# Interface changes in a minibinder against a YhcH/YjgK/YiaL family protein

The target was a bacterial protein of the YhcH/YjgK/YiaL family. Its site spanned strands, loops and short helical segments, with hydrophobic patches among charged and polar residues.

Target sequence: MIVSDLQNSSRIEGLHPLFKALFEYVKANDLLHAELGRIELKGDDLYINNVNPECVASDKQVLEVHRDYIDVHILLEGTETIGWTAIGDVSCEIKPYEKEGDCALYSDTPAVFVTLRPEQFMIVYPEDPHAPVIGEGKIRKLIAKVRI

Starting design, a helical minibinder of 90 residues: SRFRREVREVIRLIRELREDPRSERRLEKLEAAAYRIFRRHREELESHGITEKEIARYFAEFQHFYNIRDEEKLRAKLRQAEARFEALLR

Backbone model:
Amino acid sequence: MIVSDLQNSSRIEGLHPLFKALFEYVKANDLLHAELGRIELKGDDLYINNVNPECVASDKQVLEVHRDYIDVHILLEGTETIGWTAIGDVSCEIKPYEKEGDCALYSDTPAVFVTLRPEQFMIVYPEDPHAPVIGEGKIRKLIAKVRI
Amino acid sequence: SRFRREVREVIRLIRELREDPRSERRLEKLEAAAYRIFRRHREELESHGITEKEIARYFAEFQHFYNIRDEEKLRAKLRQAEARFEALLR
């Protein structure tokens, strides 16, 4: 997993062929004031969900695991905490992996909590179980999906 | 009761989302309404046999509906959710 900010995204853009296009798009567009919903940058290979979720308490959120996609969580407004733990440390499965939705769920307690401010991001790979949207109140964020 | 009133509201919001399954605004309203039940009424949910793990799973499933590409699969998930909440009124 990677935690950084939009100003410094060039450091990690070489880690996937589609990262540069993703971060250039996000920097070039005022997505905080754009419509909510899905933005397809390259069909199903690269898309963004622009969302305005209500945060939940840490003990009410679960770990999610994806297999087909990298998640790039980019905060636009508010404060978000994301829990993380290593894939080797999860054991309490509550939803087995389903191809539709590309998701499995675990109820293990996160080992690490990362708090994002606006213009900060967290990249999570399939080996990175994570618990997003922890906090209080509404936030505005992007969830980019980058096909492995 | 407040519990029953809130459950009826969630059912209404599920039905509204089924009419326009890609509406982010309707999904947001549904998530918030469901979360209020899960936060406020845990004892009542437990009295209906709904465990802490099931609560966490059901809420997390709502949070991932935006990733379900097959609209018919999404509608099926929404019907399942509707049935779960209807059972709480019996």

All structures, and all gains and losses in binding, were computed rather than measured. Each mutant was built on and compared with the parent, the best design at that point. Residues belong to the binder unless assigned to the target.

## Helices 2 to 4 and the interface loop

Histidine in place of Tyr35, with tryptophan in place of Gln63, was predicted to be highly unfavorable for binding. Tyr35 had rested on target Val56 and Lys60 and hydrogen-bonded to the backbone of target Ala57, which the shorter histidine may not reach. Gln63 had bonded to target Gln61. The mutant could not be placed reliably.

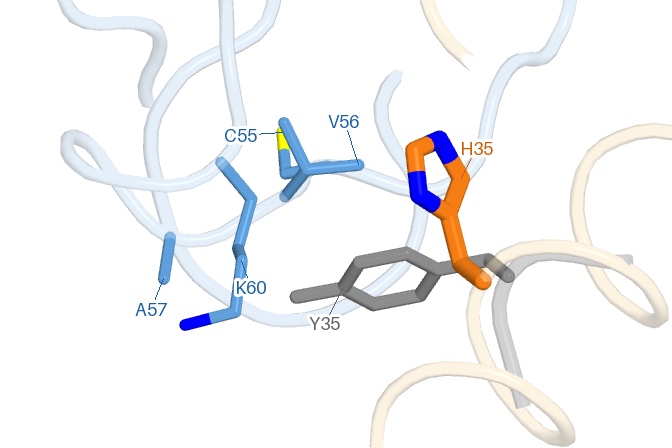
Histidine (orange) in place of Tyr35 (gray), overlaid on the parent's pose near target Val56, Ala57 and Lys60 (blue). These views use one predicted model apiece and draw its polar contacts as dashes; the text goes by what most predictions agree on, which may be fewer bonds.

Modelling indicated severely impaired binding for valine in place of Glu28, methionine in place of Lys53, threonine in place of Ile68 and glutamate in place of Asp70. No dependable pose emerged. Valine could not keep Glu28's salt bridge to target Lys138, and the other changes may have disturbed contacts with target Ile94 and Glu100.

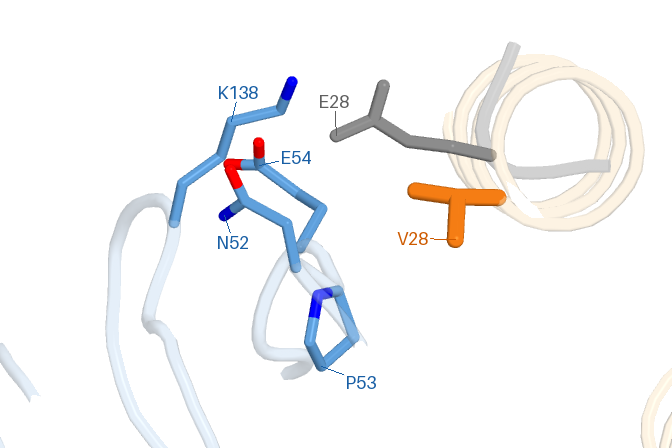
Valine in place of Glu28, overlaid on the parent's pose near target Asn52 and Lys138.

The predicted outcome of aspartate in place of both Arg42 and Glu52 was a large loss of target engagement. Arg42 had lain against the like-charged target Lys60, which Glu52 only grazed. An acid there might have seemed attractive, but the pose was uncertain and the contacts did not explain the loss.

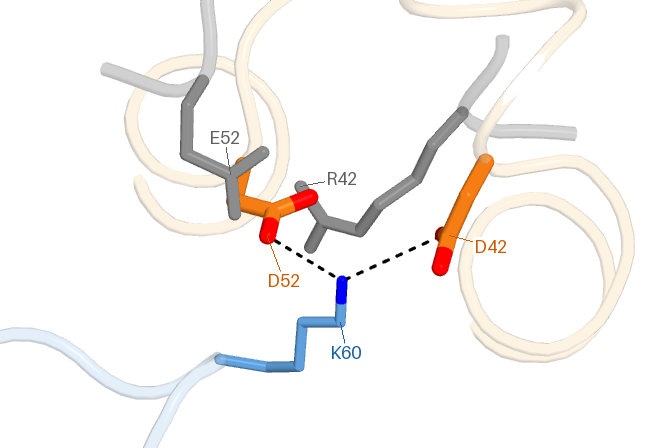
Aspartate in place of Arg42 and Glu52, with target Lys60.

With valine in place of Glu24 and glutamine in place of Asn67, computed binding strength shrank. Val24 preserved packing against target Leu36, Gly37 and Val51. The longer Gln67 reached target Lys145 but lacked asparagine's hydrogen bond to target Tyr47, a plausible cost. Asp70 also lost its backbone bond to target Glu100.

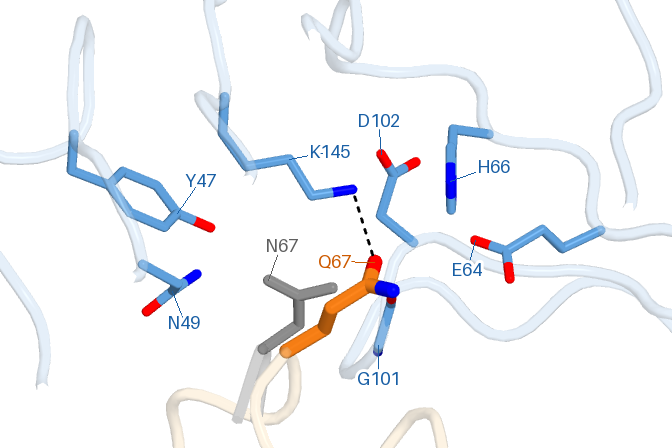
Glutamine in place of Asn67, near target Tyr47, Gly101 and Lys145.

The mutant with tyrosine in place of Arg57, aspartate in place of Asn67, arginine in place of Ile68 and asparagine in place of Arg69 looked, in prediction, like a far worse binder than the parent. Its placement was unresolved. Removing Arg69's salt bridges to target Glu40 and Asp44 may have contributed.

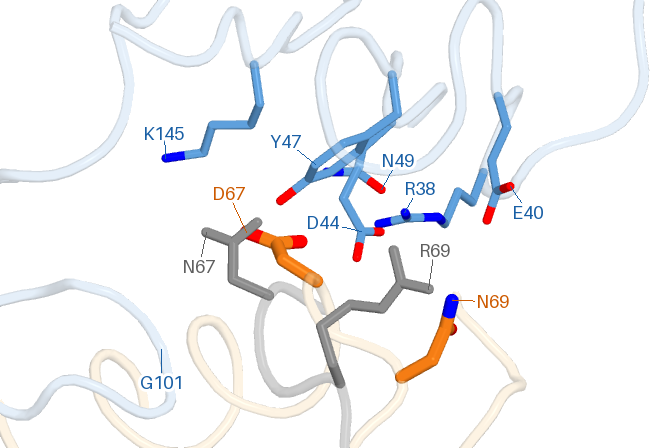
Asparagine in place of Arg69 and aspartate in place of Asn67, overlaid on the parent's pose near target Glu40, Asp44 and Tyr47.

Aspartate in place of Glu28, with arginine in place of Lys73, was computed to be unfavorable for binding. The original residues had met target Lys138 and Glu100, respectively. Both charges were conserved, yet the pose became uncertain, suggesting that length and shape also mattered.

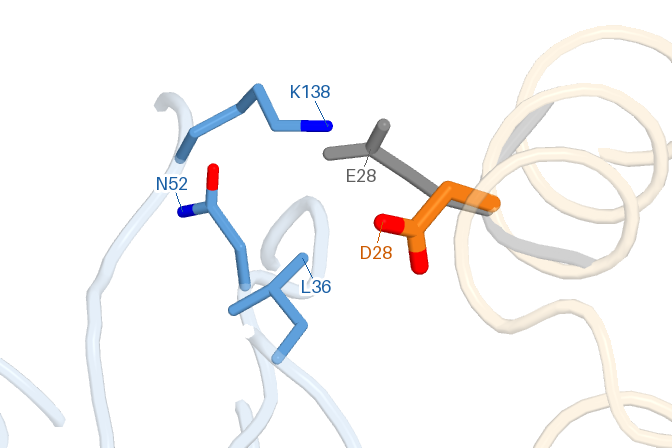
Aspartate in place of Glu28, near target Leu36, Asn52 and Lys138.

For tryptophan in place of Glu28 and serine in place of Glu52, the model gave greatly impaired binding and no trustworthy complex. Glu52 had scarcely met the target, so trading the salt bridge to target Lys138 for a bulky ring seemed the likelier cause.

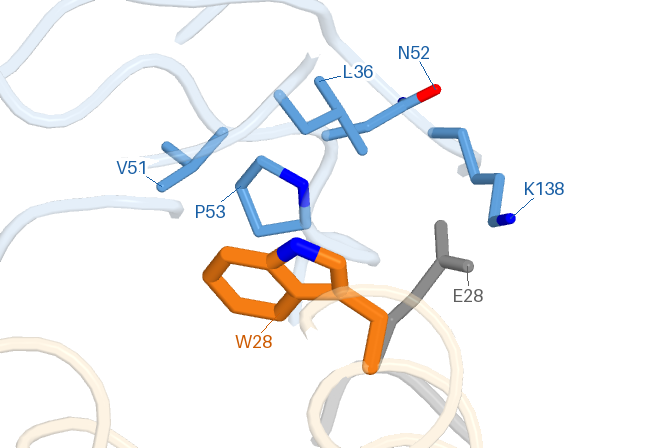
Tryptophan in place of Glu28, overlaid on the parent's pose near target Leu36 and Lys138.

The expected result of valine in place of Glu24, serine in place of both Glu28 and Ile68, and glutamate in place of Arg42 was a large loss of engagement. The arrangement was uncertain, but small, neutral serines probably could not replace the salt bridge to target Lys138 or the packing against target Glu100.

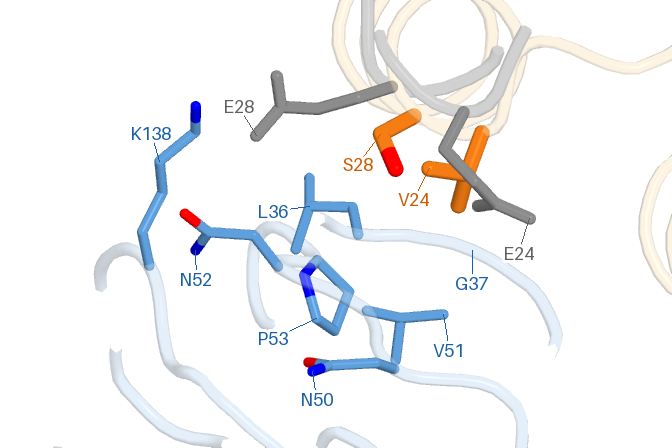
Valine in place of Glu24 and serine in place of Glu28, overlaid on the parent's pose near target Leu36, Val51 and Lys138.

With asparagine in place of Gln63 and lysine in place of Arg69, predicted binding strength fell sharply, and no clear pose remained. The shorter amide may have missed target Gln61, while lysine lacked the broad guanidinium group suited to bridging target Glu40 and Asp44.

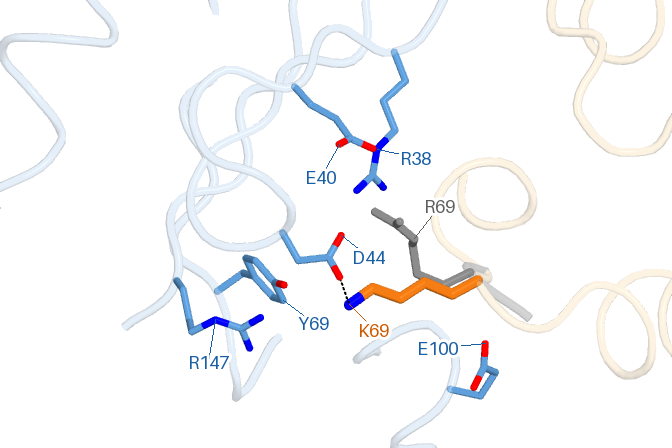
Lysine in place of Arg69, near target Arg38, Glu40 and Asp44.

The mutant with aspartate in place of Lys53 and lysine in place of Ala56 looked like a far better binder in the model, and became the parent. Asp53 stayed against target Ile94 and added a hydrogen bond to target Ser107. Where alanine had hardly reached, Lys56 lay on target Val62 and bonded to the backbone of target Asp59. These additions, with new packing of Phe38 against target Lys60, apparently outweighed losses that included Gln63's bond to target Gln61.

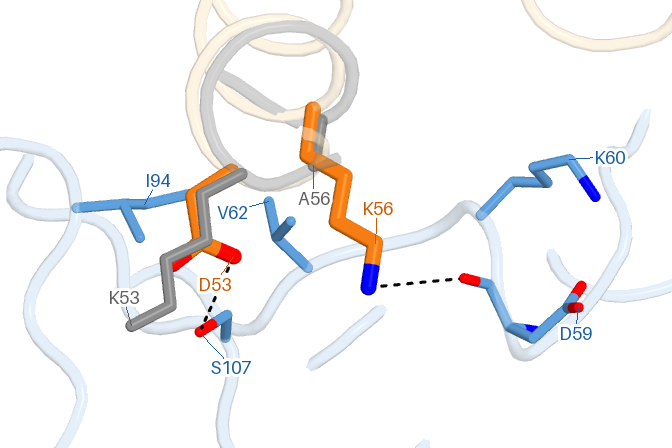
Lysine in place of Ala56 and aspartate in place of Lys53, near target Asp59, Val62, Ile94 and Ser107.

Arginine in place of Lys56, with phenylalanine in place of Asp70, was predicted to be strongly unfavorable for binding. No reliable complex resulted. Arginine may have fitted poorly against target Asp59 and Val62, or phenylalanine may have shifted the loop backbone that had bonded to target Glu100.

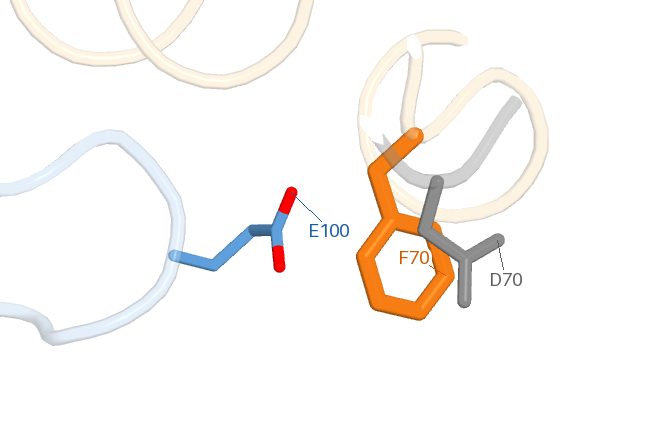
Phenylalanine in place of Asp70, overlaid on the parent's pose beside target Glu100.

## The end of helix 3 and the flanking helices

Modelling showed much poorer binding for leucine in place of Gln63 and histidine in place of Asn67, leaving the pose in doubt. Gln63 had only brushed target Gln61, whereas Asn67 had bonded to target Tyr47 and touched target Gly101, a fit that a ring might not reproduce.

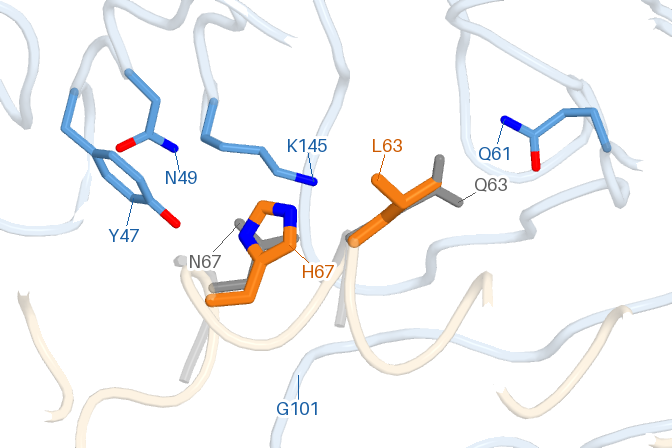
Histidine in place of Asn67 and leucine in place of Gln63, near target Tyr47, Gln61 and Gly101.

The computed outcome of glutamine in place of Glu28 and asparagine in place of Lys73 was a large loss of engagement. The binder adopted a different pose: position 28 lost its bond to the backbone of target Asn52, and position 73 moved from target Glu100 to target Gly101. One or both charges may have helped orient the parent.

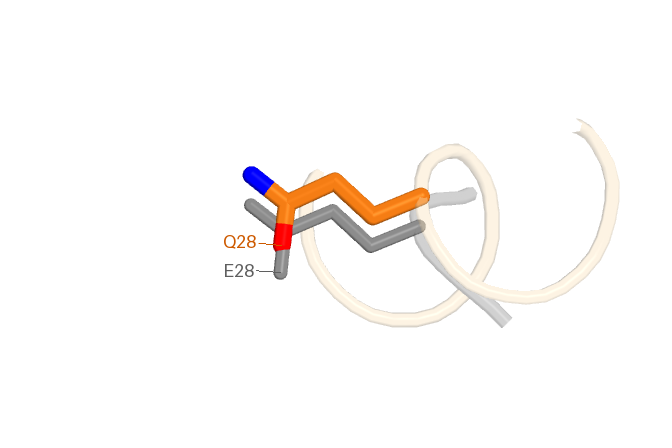
Glutamine in place of Glu28, with the parent overlaid on the new pose and no target residue close enough to draw.

With glycine in place of Glu24 and histidine in place of Tyr66, predicted binding strength grew, and both were carried forward. Gly24 gave up packing against target Leu36 and Val51, while His66 kept contact with target Asn49 but not target Ile143. Reduced contact did not readily explain the gain, though removing an acid from a hydrophobic patch may have helped.

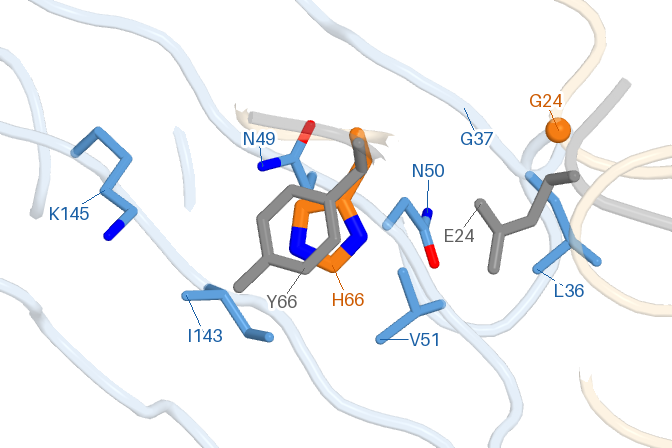
Histidine in place of Tyr66 and glycine in place of Glu24, near target Leu36, Asn49, Val51 and Ile143.

The mutant with alanine in place of Glu19 and tryptophan in place of Gln63 was modelled as a far worse binder than the parent. Position 19 made no lasting target contact in either design. Trp63 gained packing against target Val51 and Pro53, but its bulk may have suited the site poorly.

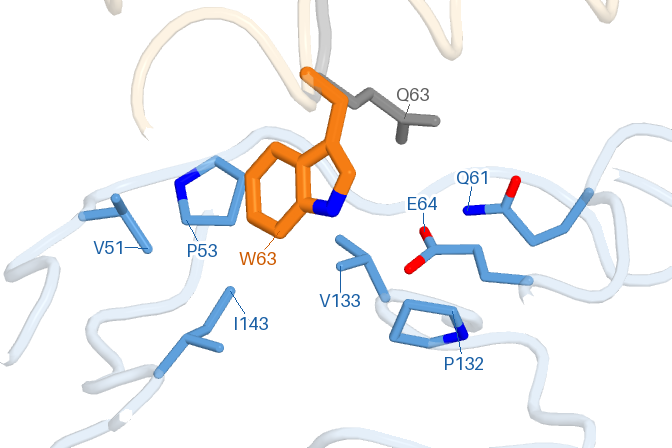
Tryptophan in place of Gln63, near target Val51, Pro53 and Gln61.

Histidine in place of Gln63, with glutamine in place of Arg69, was expected to be very unfavorable for binding. His63 made only glancing contacts. Gln69 hydrogen-bonded to target Arg38, Tyr47 and Tyr69, perhaps too little to offset the lost salt bridge to target Asp44. Arg57 also lost its bond to the backbone of target Ile94.

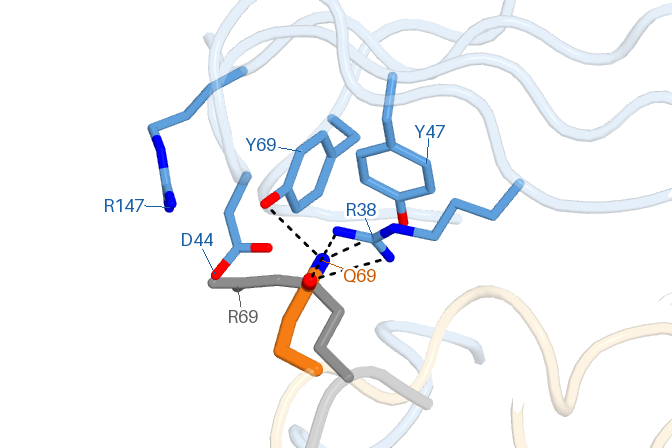
Glutamine in place of Arg69, near target Arg38, Asp44, Tyr47 and Tyr69.

## The contact faces of helices 2 and 3

The model returned severely impaired binding for valine in place of Glu28, serine in place of Arg57, isoleucine in place of Ala60 and leucine in place of Gln63. No convincing pose was found. Valine could not pair with target Lys138, serine probably fell short of target Ile94, and isoleucine may have crowded target Leu105.

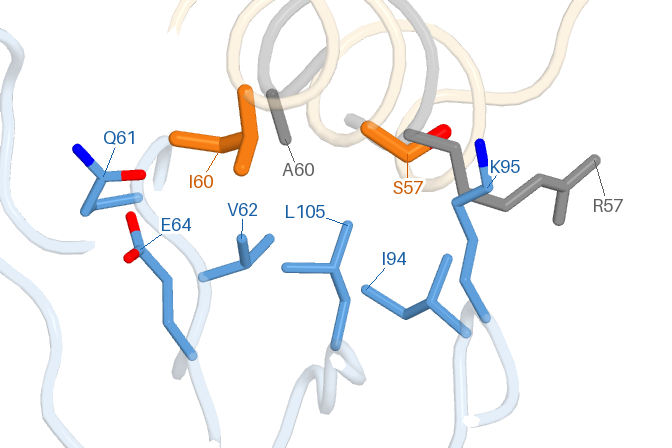
Isoleucine in place of Ala60 and serine in place of Arg57, near target Ile94, Lys95 and Leu105.

The predicted effect of glutamine in place of Glu28, aspartate in place of both Lys56 and Asn67, and threonine in place of His64 was a large loss of engagement. The geometry was unresolved. Possible causes included losing the salt bridge to target Lys138 and His64's hydrogen bond to target Glu64.

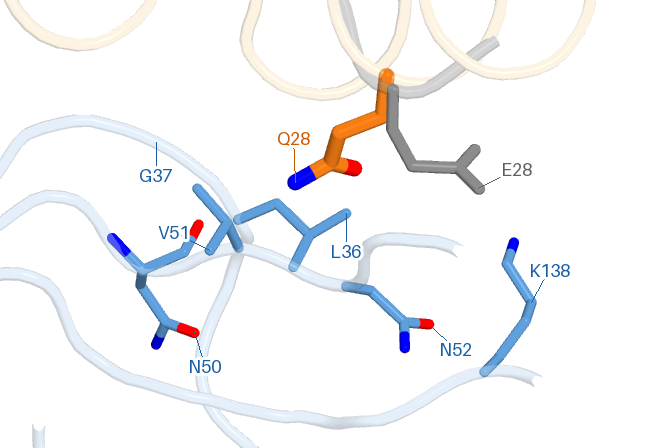
Glutamine in place of Glu28, overlaid on the parent's pose near target Leu36 and Lys138.

With valine in place of Gly24, methionine in place of Arg57, glutamine in place of His64 and threonine in place of His66, computed binding strength rose, and all four were kept. Val24 covered target Leu36 and Val51, and Met57 lay along target Ile94 and Lys95. Gln64 retained the bond to target Glu64 and added contact with target Cys103, while Thr66 only skimmed target Asn49. Glu28 traded its salt bridge for a bond to the backbone of target Asn52. Better nonpolar packing was a plausible reason, though no change was isolated.

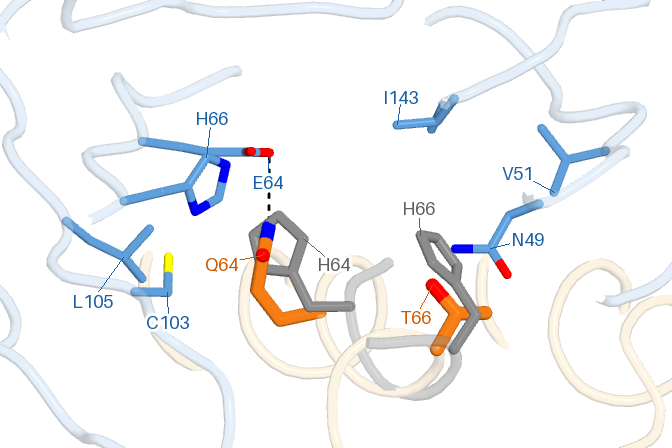
Glutamine in place of His64 and threonine in place of His66, near target Asn49, Glu64 and Cys103.

## The whole interface

This last mutant was the best overall and was predicted to bind far better than the starting design.

Final sequence: SRFRREVREVIRLIRELREDPRSVRRLEKLEAAAYRIFRRHREELESHGITEDEIKMYFAEFQQFTNIRDEEKLRAKLRQAEARFEALLR

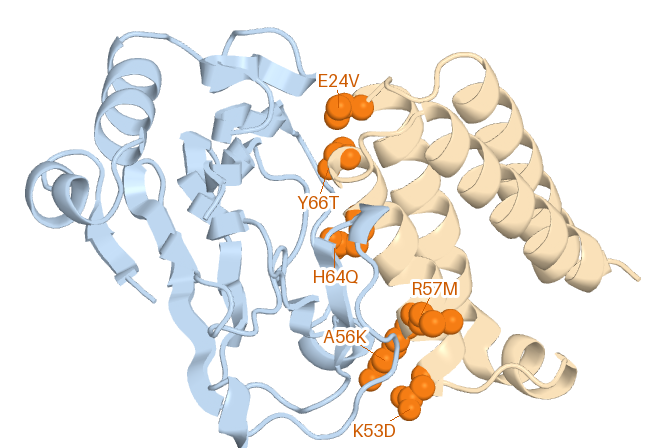
The final complex, with the target pale blue, the binder pale orange and side chains that differ from the start as orange spheres.

Because every mutant combined changes, preferences at single positions remained inferences. The predictions favored nonpolar side chains on the target's hydrophobic patches: Val24 on target Leu36 and Val51, Met57 on target Ile94, Tyr35 and Phe59 on target Val56, and the small Ala60 on target Leu105. They also favored polar groups of suitable reach: Asp53 together with Lys56, which bonded to the target backbone, Gln64 at target Glu64, Glu28 near target Asn52 and Lys138, and Arg69 paired with target Asp44.

Position 66 did not need an aromatic ring. By contrast, every mutant that altered Glu28, Gln63, Asn67 or Arg69 fared worse, even with conservative replacements, as did both with an acid at position 42. The predictions thus favored keeping those residues, and avoiding added bulk at position 63 or loss of charge at positions 28 and 69.